# Side-chain chemistry at a nanobody interface with excinuclease ABC subunit C

A surface that mixes exposed hydrocarbon with charged side chains and free backbone groups poses a problem for any binder, which must cover the nonpolar parts without leaving the polar ones cut off from both water and a hydrogen-bonding partner. The site examined here, on excinuclease ABC subunit C from Rhizobiaceae (possibly a single domain of it), was of this kind. All structures and all judgements of binding below came from computation, and none from experiment.

Target sequence: MSGFVYMMSDKPRGVIYTGVTSDLQGRVWEHRNEVQKGFTSRYNAKLLVWFEQHPNIVLAIRREKSLKRYLRDWKIKLIEGLNPTWLDLYDRIYEIENIYSPHPSSPQWSDYN

Starting nanobody (VHH) sequence: QVQLQESGGGLVQPGGSLRLSCAASGFILSDTYMYWVRQAPEKGLEWVSVINWNGSIKYYADSVKGRFTVSRDNAKNTLYLQMNSLKPEDAAQYYCAKIEVTPDGRIEIVRGQGTQVTVSS

This is the structural model for those sequences.
Amino acid sequence: MSGFVYMMSDKPRGVIYTGVTSDLQGRVWEHRNEVQKGFTSRYNAKLLVWFEQHPNIVLAIRREKSLKRYLRDWKIKLIEGLNPTWLDLYDRIYEIENIYSPHPSSPQWSDYN
Amino acid sequence: QVQLQESGGGLVQPGGSLRLSCAASGFILSDTYMYWVRQAPEKGLEWVSVINWNGSIKYYADSVKGRFTVSRDNAKNTLYLQMNSLKPEDAAQYYCAKIEVTPDGRIEIVRGQGTQVTVSS
Repeated sequence: MSGFVYMMSDKPRGVIYTGVTSDLQGRVWEHRNEVQKGFTSRYNAKLLVWFEQHPNIVLAIRREKSLKRYLRDWKIKLIEGLNPTWLDLYDRIYEIENIYSPHPSSPQWSDYN
Repeated sequence: QVQLQESGGGLVQPGGSLRLSCAASGFILSDTYMYWVRQAPEKGLEWVSVINWNGSIKYYADSVKGRFTVSRDNAKNTLYLQMNSLKPEDAAQYYCAKIEVTPDGRIEIVRGQGTQVTVSS
């Protein structure tokens, strides 16, 4: 089961929220619809501006903890390396996930060394 | 500002080996997925391999499985492709690449100038 580390924002170079989940589309939908009160609802951080995929949630959690200690400028460089104009990636999650993940011949099928 | 420079291509006999290198600059901590892609004459760009930010995930196209190995050396900011048991159909211009989301929302492959691999008997 894949884990995802992601970043939400309210505008280009705006506030940055770092999160982790096993269900990226569902969690970002919750942020966009303010299902739970928290940082993203408080600061209107509804844009998914960056994410990465990990083999499992435990590795994603460790990465998320590390990223939360990043300087703001380092987080900006991560985001702009993928998404220079800070577009909302919500409607692109599966397209990008397929690029990160294997094709239909998934990693467990085509994980050749 | 992102710059990628491939090297290590050349002429090799069928069954031979080559090791391609990709020197990356203009982005720090290489915290993105990196790719090898190739293009044969009059053909489209073909995905060859992908490696995640720390090398824990590696994938290969079916056509190269078991023969090619992707790796990275983050200290040298360099990506590698070890190609063994080369076949004539592997002849192509090889590129290392990363993805970016363009201002209009499309996914674009950002690549270097490439390095030529020629396989002939």

Residues were numbered sequentially along each chain, without an antibody scheme. In the starting model, CDR1 lay against target Y70, L78, I99 and Y100, and CDR2 against target P55 and R63. CDR3 ran from target G81 and L82 to the helix bearing R92, E95, I96 and I99. Each candidate carried a pair of swaps and was compared with the template, the best design up to that point.

## The CDR3 face and its flanks

The first candidate, W53K/I107L, was predicted to bind far more weakly than the starting template. Binder W53 had rested against target R63, and binder I107 against target E95, I96 and I99, but the variant could not be placed reliably. Lysine may have been repelled by the arginine, and leucine, branching differently from isoleucine, may have fitted the helix poorly.

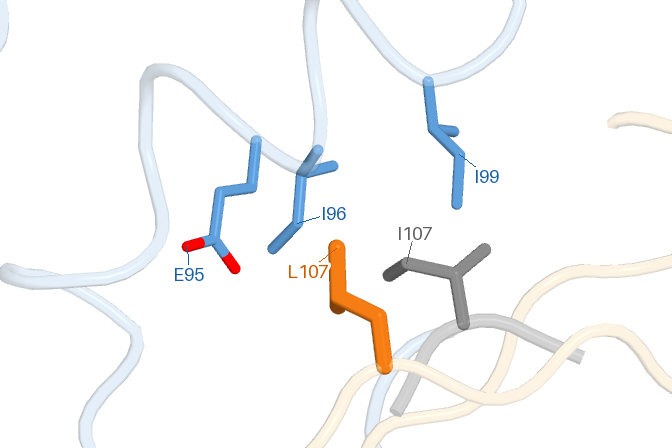
I107L beside target E95, I96 and I99, with the old side chain gray, the new one orange and target residues blue. Dashes in these pictures mark polar contacts in a single prediction; the text counts only contacts that most of the models share.

V101Y/P103A also greatly reduced predicted binding. Binder V101 had formed a main-chain hydrogen bond with target L82 while touching target L89, and binder P103 had leaned on target T85. No dependable complex emerged, so crowding by tyrosine and loosening of the loop without proline remained conjectures.

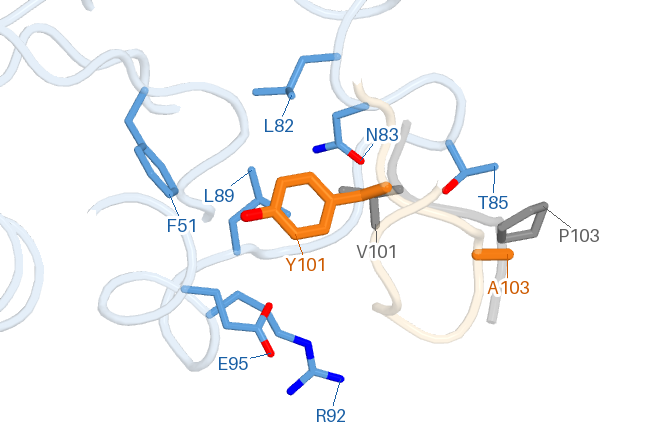
V101Y/P103A among target residues including L82, T85 and L89.

With S56W/E100L, predicted binding was essentially unchanged, and the template was retained. Binder S56 had lacked a regular partner, whereas tryptophan reached target R62. Leucine settled against target L82 and P84, which glutamate had only grazed. Further contacts appeared elsewhere, including binder L45 with target W109, and the structure did not explain why these additions brought no benefit.

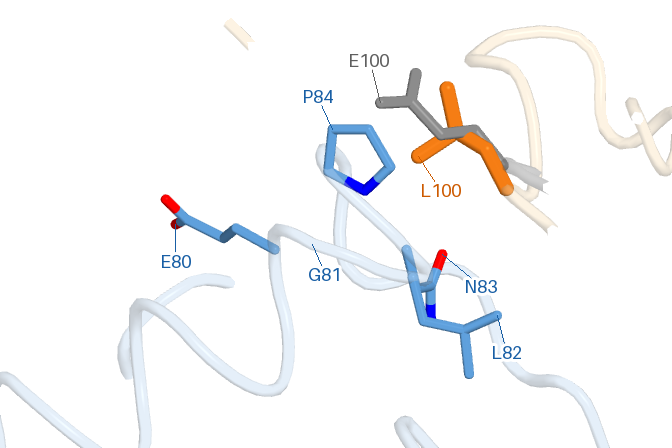
E100L alongside the target stretch from E80 to P84.

G105D/I107W made the nanobody much less likely to bind, by the model. The backbone of binder G105 had hydrogen-bonded to target R92, on the helix covered by binder I107. The variant gave no trustworthy arrangement. Aspartate might suit a nearby arginine, but it cannot adopt every backbone shape open to glycine, and tryptophan may have been too bulky.

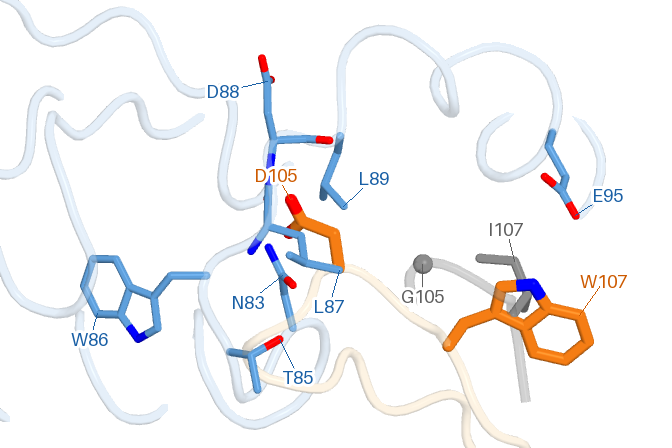
G105D/I107W laid onto the template's pose, near target N83, T85, L87, L89 and E95.

I28V/G105F was predicted to impair binding. Binder I28 had only brushed target K77, so suspicion fell more naturally on the glycine facing target R92, where a phenyl group could distort the loop. The candidate's placement was too uncertain to confirm this.

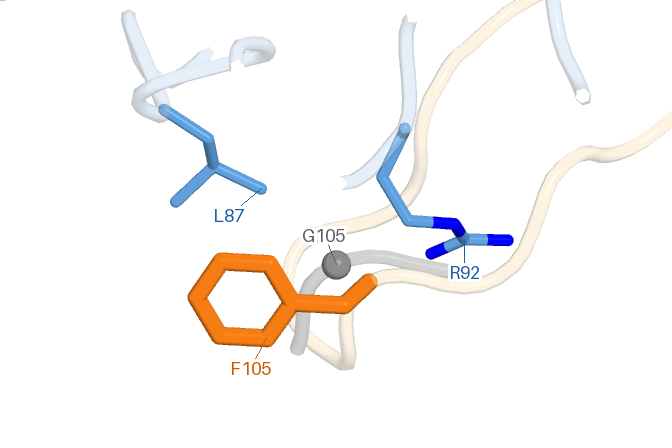
G105F next to target L87 and R92.

## CDR1 and the neighbouring loops

Predicted binding was reduced by Y35R/G105D. Binder Y35 had both covered target I99 and hydrogen-bonded to its backbone, a double role that a flexible, charged arginine would probably fill poorly. However, no reliable geometry was obtained, and the binder glycine beside target R92 had been lost as well, so either swap could have been responsible.

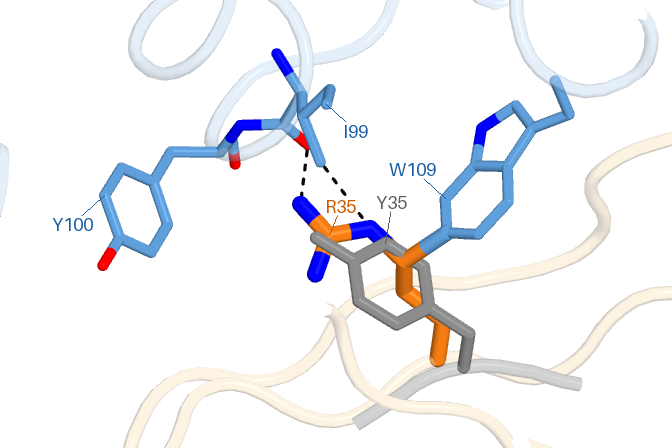
Y35R with target I99, Y100 and W109.

The L29I/P103L candidate was predicted to bind more weakly. Binder L29 had made no lasting contact with the target, while binder P103 had met target T85. The model did not settle on a binding mode, and the earlier contacts offered little explanation, although either swap might have reshaped its loop.

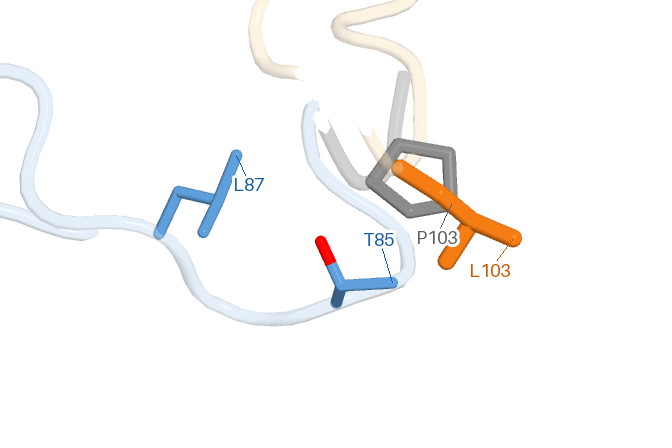
P103L near target T85 and L87.

D31F/I107T sharply reduced predicted binding. Phenylalanine could not reproduce the hydrogen bond from binder D31 to target Y70, and threonine brought a smaller, polar group to the position facing target I96 and I99. New contacts could not be assigned with confidence. Every candidate altering binder I107 had now suffered a large loss, which suggested a need for isoleucine, though it was never swapped alone.

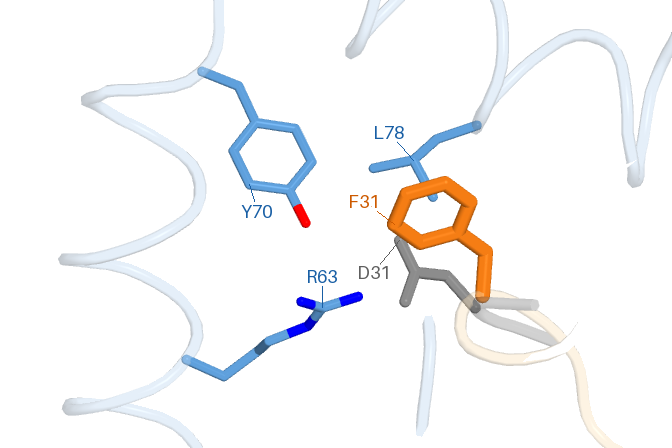
D31F laid onto the template's pose, with target R63, Y70 and L78.

I28Y/E100H left predicted binding about where it was. Tyrosine found no stable partner in place of the faint contact with target K77, and histidine skimmed target G81, L82 and P84 just as glutamate had. Binder D31 lost its packing against target L78 without evident cost. Both swapped positions appeared peripheral.

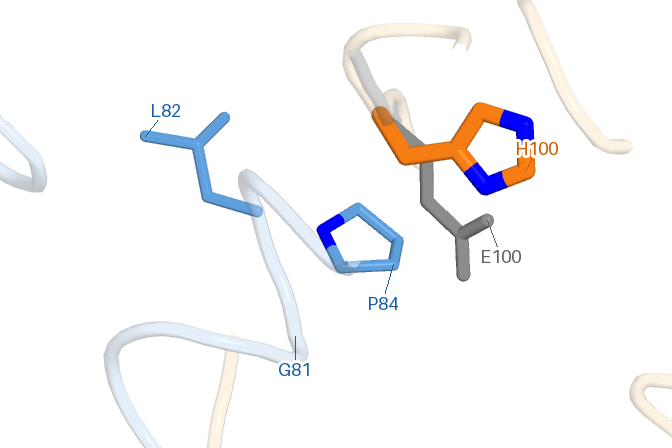
E100H beside target G81, L82 and P84.

By the model, I57Y/I99L was less likely to bind. Binder Y57 kept the contact with target P55, and binder Y33 gained packing and a hydrogen bond with target H54. At binder position 99, leucine still touched target I99 but exchanged target L82 for Y100. Losing the nonpolar bridge between target L82 and I99 was a plausible cause.

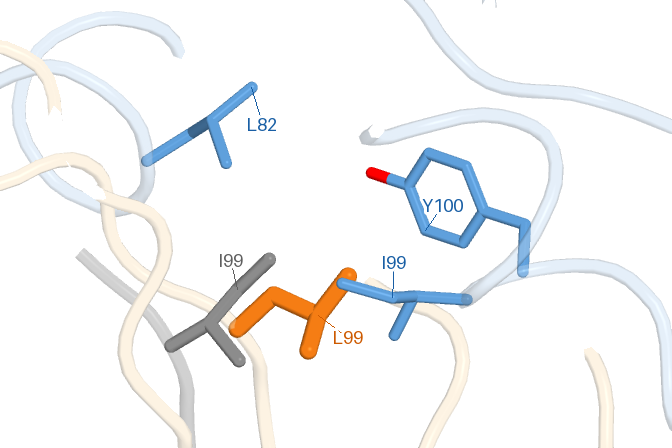
Binder swap I99L with target L82, I99 and Y100.

Y35D/T102F was predicted to impair binding severely. Binder T102 had been only marginally in touch with target T85 and L87, whereas binder Y35 had engaged target I99 directly. Aspartate was probably too short and polar to replace that ring, but without a credible model of the complex, a clash from phenylalanine could not be excluded.

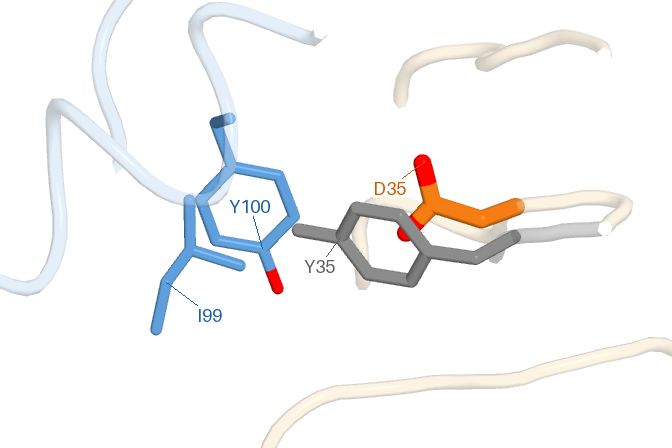
Y35D facing target I99 and Y100.

For I28K/R106E, predicted binding showed no real change, and the starting design remained the template. Binder E106 formed a salt bridge with target R92, which the original arginine had scarcely reached. Binder K28 had no persistent contact, and binder D31 again parted from target L78. An ion pair may yield little when its charges are already well solvated by water.

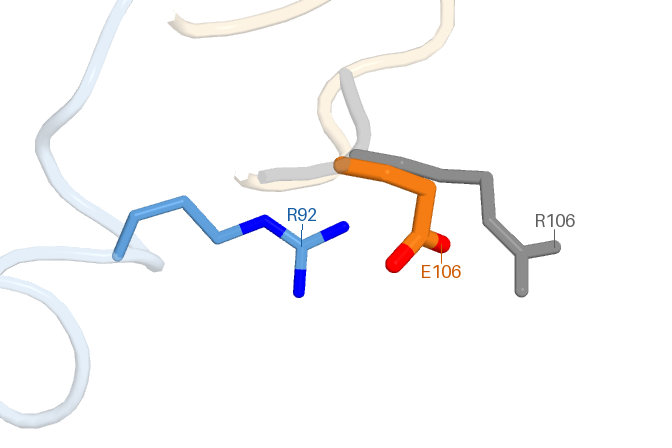
R106E opposite target R92.

## CDR2 and the centre of CDR3

W53F/I57Y improved predicted binding and became the template. Binder F53 kept the contact with target R63 and added target E52 and H54, while binder Y57 stayed on target P55. In CDR1, I28 gained packing against target W74, and D31 against target Y70. The smaller ring may have seated better at position 53, and aromatic faces often suit proline, but the contributions were not separated.

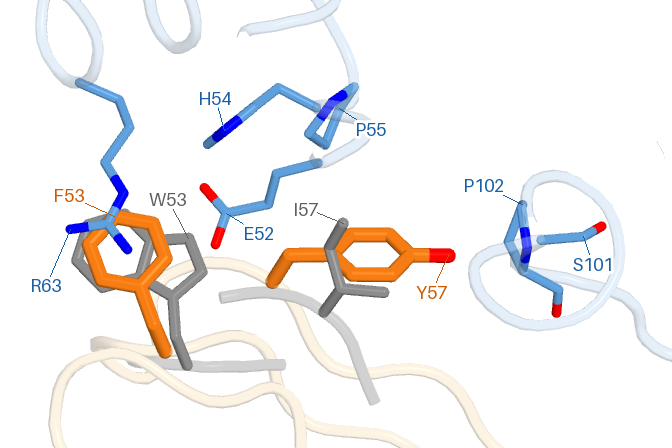
W53F/I57Y among target residues including E52, H54, P55 and R63.

On this template, V101A/D104S was predicted to bind far more weakly. Binder A101 preserved the main-chain hydrogen bond with target L82 but touched target N83 instead of L89. Serine lost the slight contacts of binder D104 with target L87 and R92. The backbone bond was evidently insufficient, and together with the earlier tyrosine candidate, this hinted that position 101 needed a hydrophobic group of about valine's size.

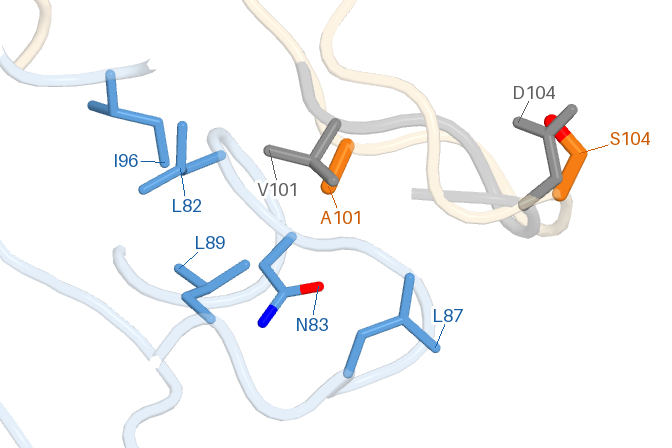
V101A/D104S with target L82, N83, L87, L89 and I96.

## The surface from target Y70 to Y100

D31F/Y33Q greatly improved predicted binding, and both swaps were carried forward. In the outgoing template, binder D31 had formed a salt bridge with target R63 and a hydrogen bond with target Y70, besides touching Y70 and L78. Phenylalanine gave up those polar bonds and lay against target Y70, W74, K77 and L78, whose rings and aliphatic chains plausibly suited a nonpolar partner.

Binder Y33 had contacted target E52 and Y100 and bonded to the backbone of target Q53, whereas glutamine bonded to the backbone of target Y100. Binder L45 gained a main-chain hydrogen bond with target S110, and binder I28 left target W74. Neither swap could be credited alone, but the earlier loss with D31F/I107T now seemed more likely to stem from threonine.

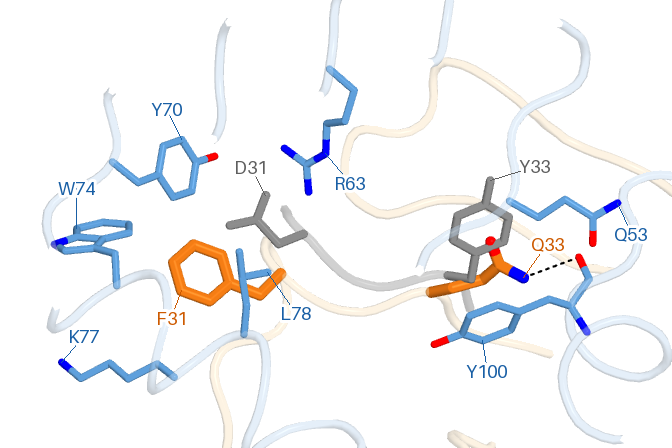
D31F/Y33Q with target Q53, R63, Y70, W74, K77, L78 and Y100.

S56E/I99L reduced predicted binding relative to the new template. Glutamate, replacing an unengaged serine, hardly reached target R63, and leucine kept only glancing contact with target L82, I99 and their neighbours. The nanobody shifted, gaining contacts with target Y100, while binder F31 ceded target Y70 to binder F53 and binder Y35 lost its hydrogen bond. Both I99L candidates had thus loosened contact with target L82, suggesting that isoleucine's shape mattered.

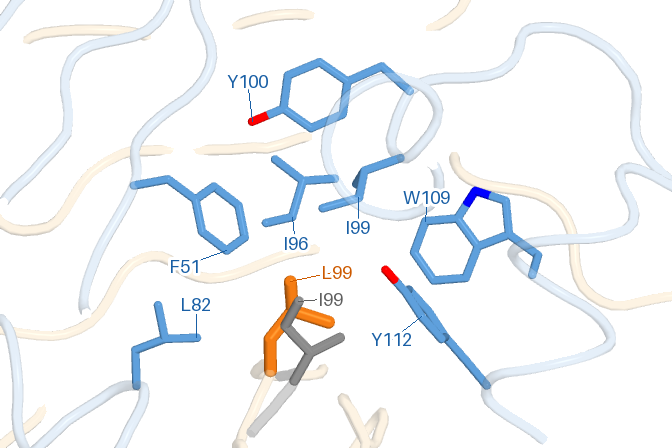
Binder swap I99L among target residues including F51, L82, I99 and Y100.

P103D/R106S made no appreciable difference to predicted binding and was not adopted. Binder D103 only skirted target T85 and L87, where proline had rested on T85, and binder S106 lightly touched target R92, where arginine had lacked a steady partner. Proline therefore seemed dispensable here, so the earlier losses may have reflected the particular replacements or their companion swaps.

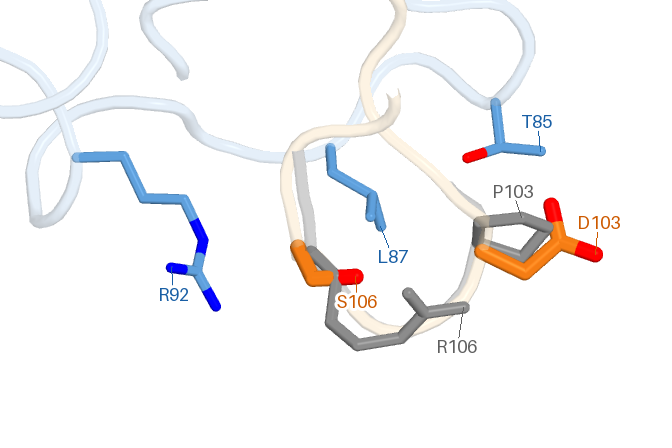
P103D/R106S near target T85, L87 and R92.

F31Y/F53Y was predicted to bind about as tightly as the template, which stayed in place. Binder Y31 held target Y70, K77 and L78 but not W74. Binder Y53 touched target E52 as well as R63, and binder L45 reached target N113. The added hydroxyls appeared to be tolerated, with no net benefit.

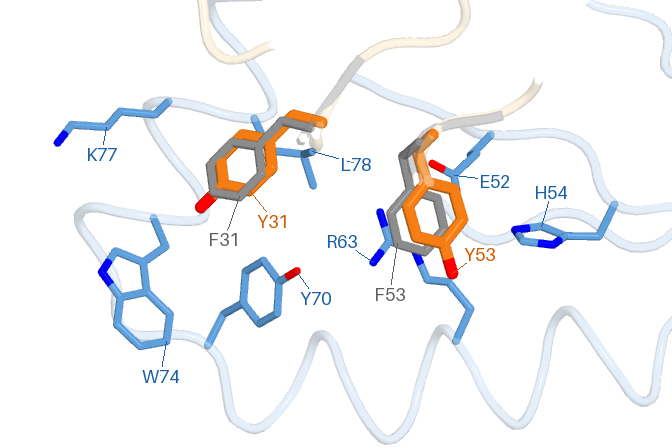
F31Y/F53Y with target E52, H54, R63, Y70, W74, K77 and L78.

## The interface as a whole

The best design carried D31F/Y33Q/W53F/I57Y. It was predicted to bind far more tightly than the starting nanobody, and its interface was modelled with confidence.

Final sequence: QVQLQESGGGLVQPGGSLRLSCAASGFILSFTQMYWVRQAPEKGLEWVSVINFNGSYKYYADSVKGRFTVSRDNAKNTLYLQMNSLKPEDAAQYYCAKIEVTPDGRIEIVRGQGTQVTVSS

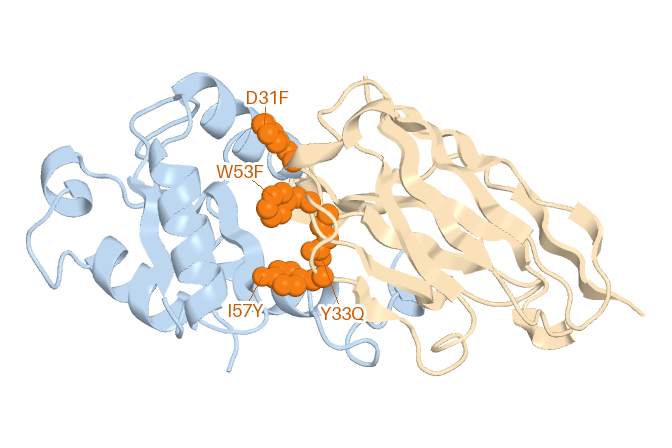
The whole final complex, with the target pale blue, the binder pale orange and the D31F/Y33Q/W53F/I57Y side chains as orange spheres.

The predictions favored a CDR3 with β-branched hydrophobic residues: binder I99 on target L82 and I99, binder V101 on target L82 and L89, and binder I107 on the target helix at E95, I96 and I99. Hydrogen bonds from binder Q33, Y35, K98 and V101 to the target backbone accompanied this packing, as did that from binder G105 to target R92. The unvaried framework residues V37, L45 and W47 gathered around target W109.

Around this core, the predictions favored phenylalanine or tyrosine at binder position 31, facing the target patch from Y70 to L78, and at position 53, facing target R63, together with binder Y57 on target P55 and L59. Swaps at binder positions 28, 56, 100 and 106 brought no gain, even where they added packing or a salt bridge. With the caveat that all swaps came in pairs, the predictions argued against charge at binder positions 35 and 53, replacement of binder G105, and changes in size or branching at binder positions 99, 101 and 107, even from isoleucine to leucine.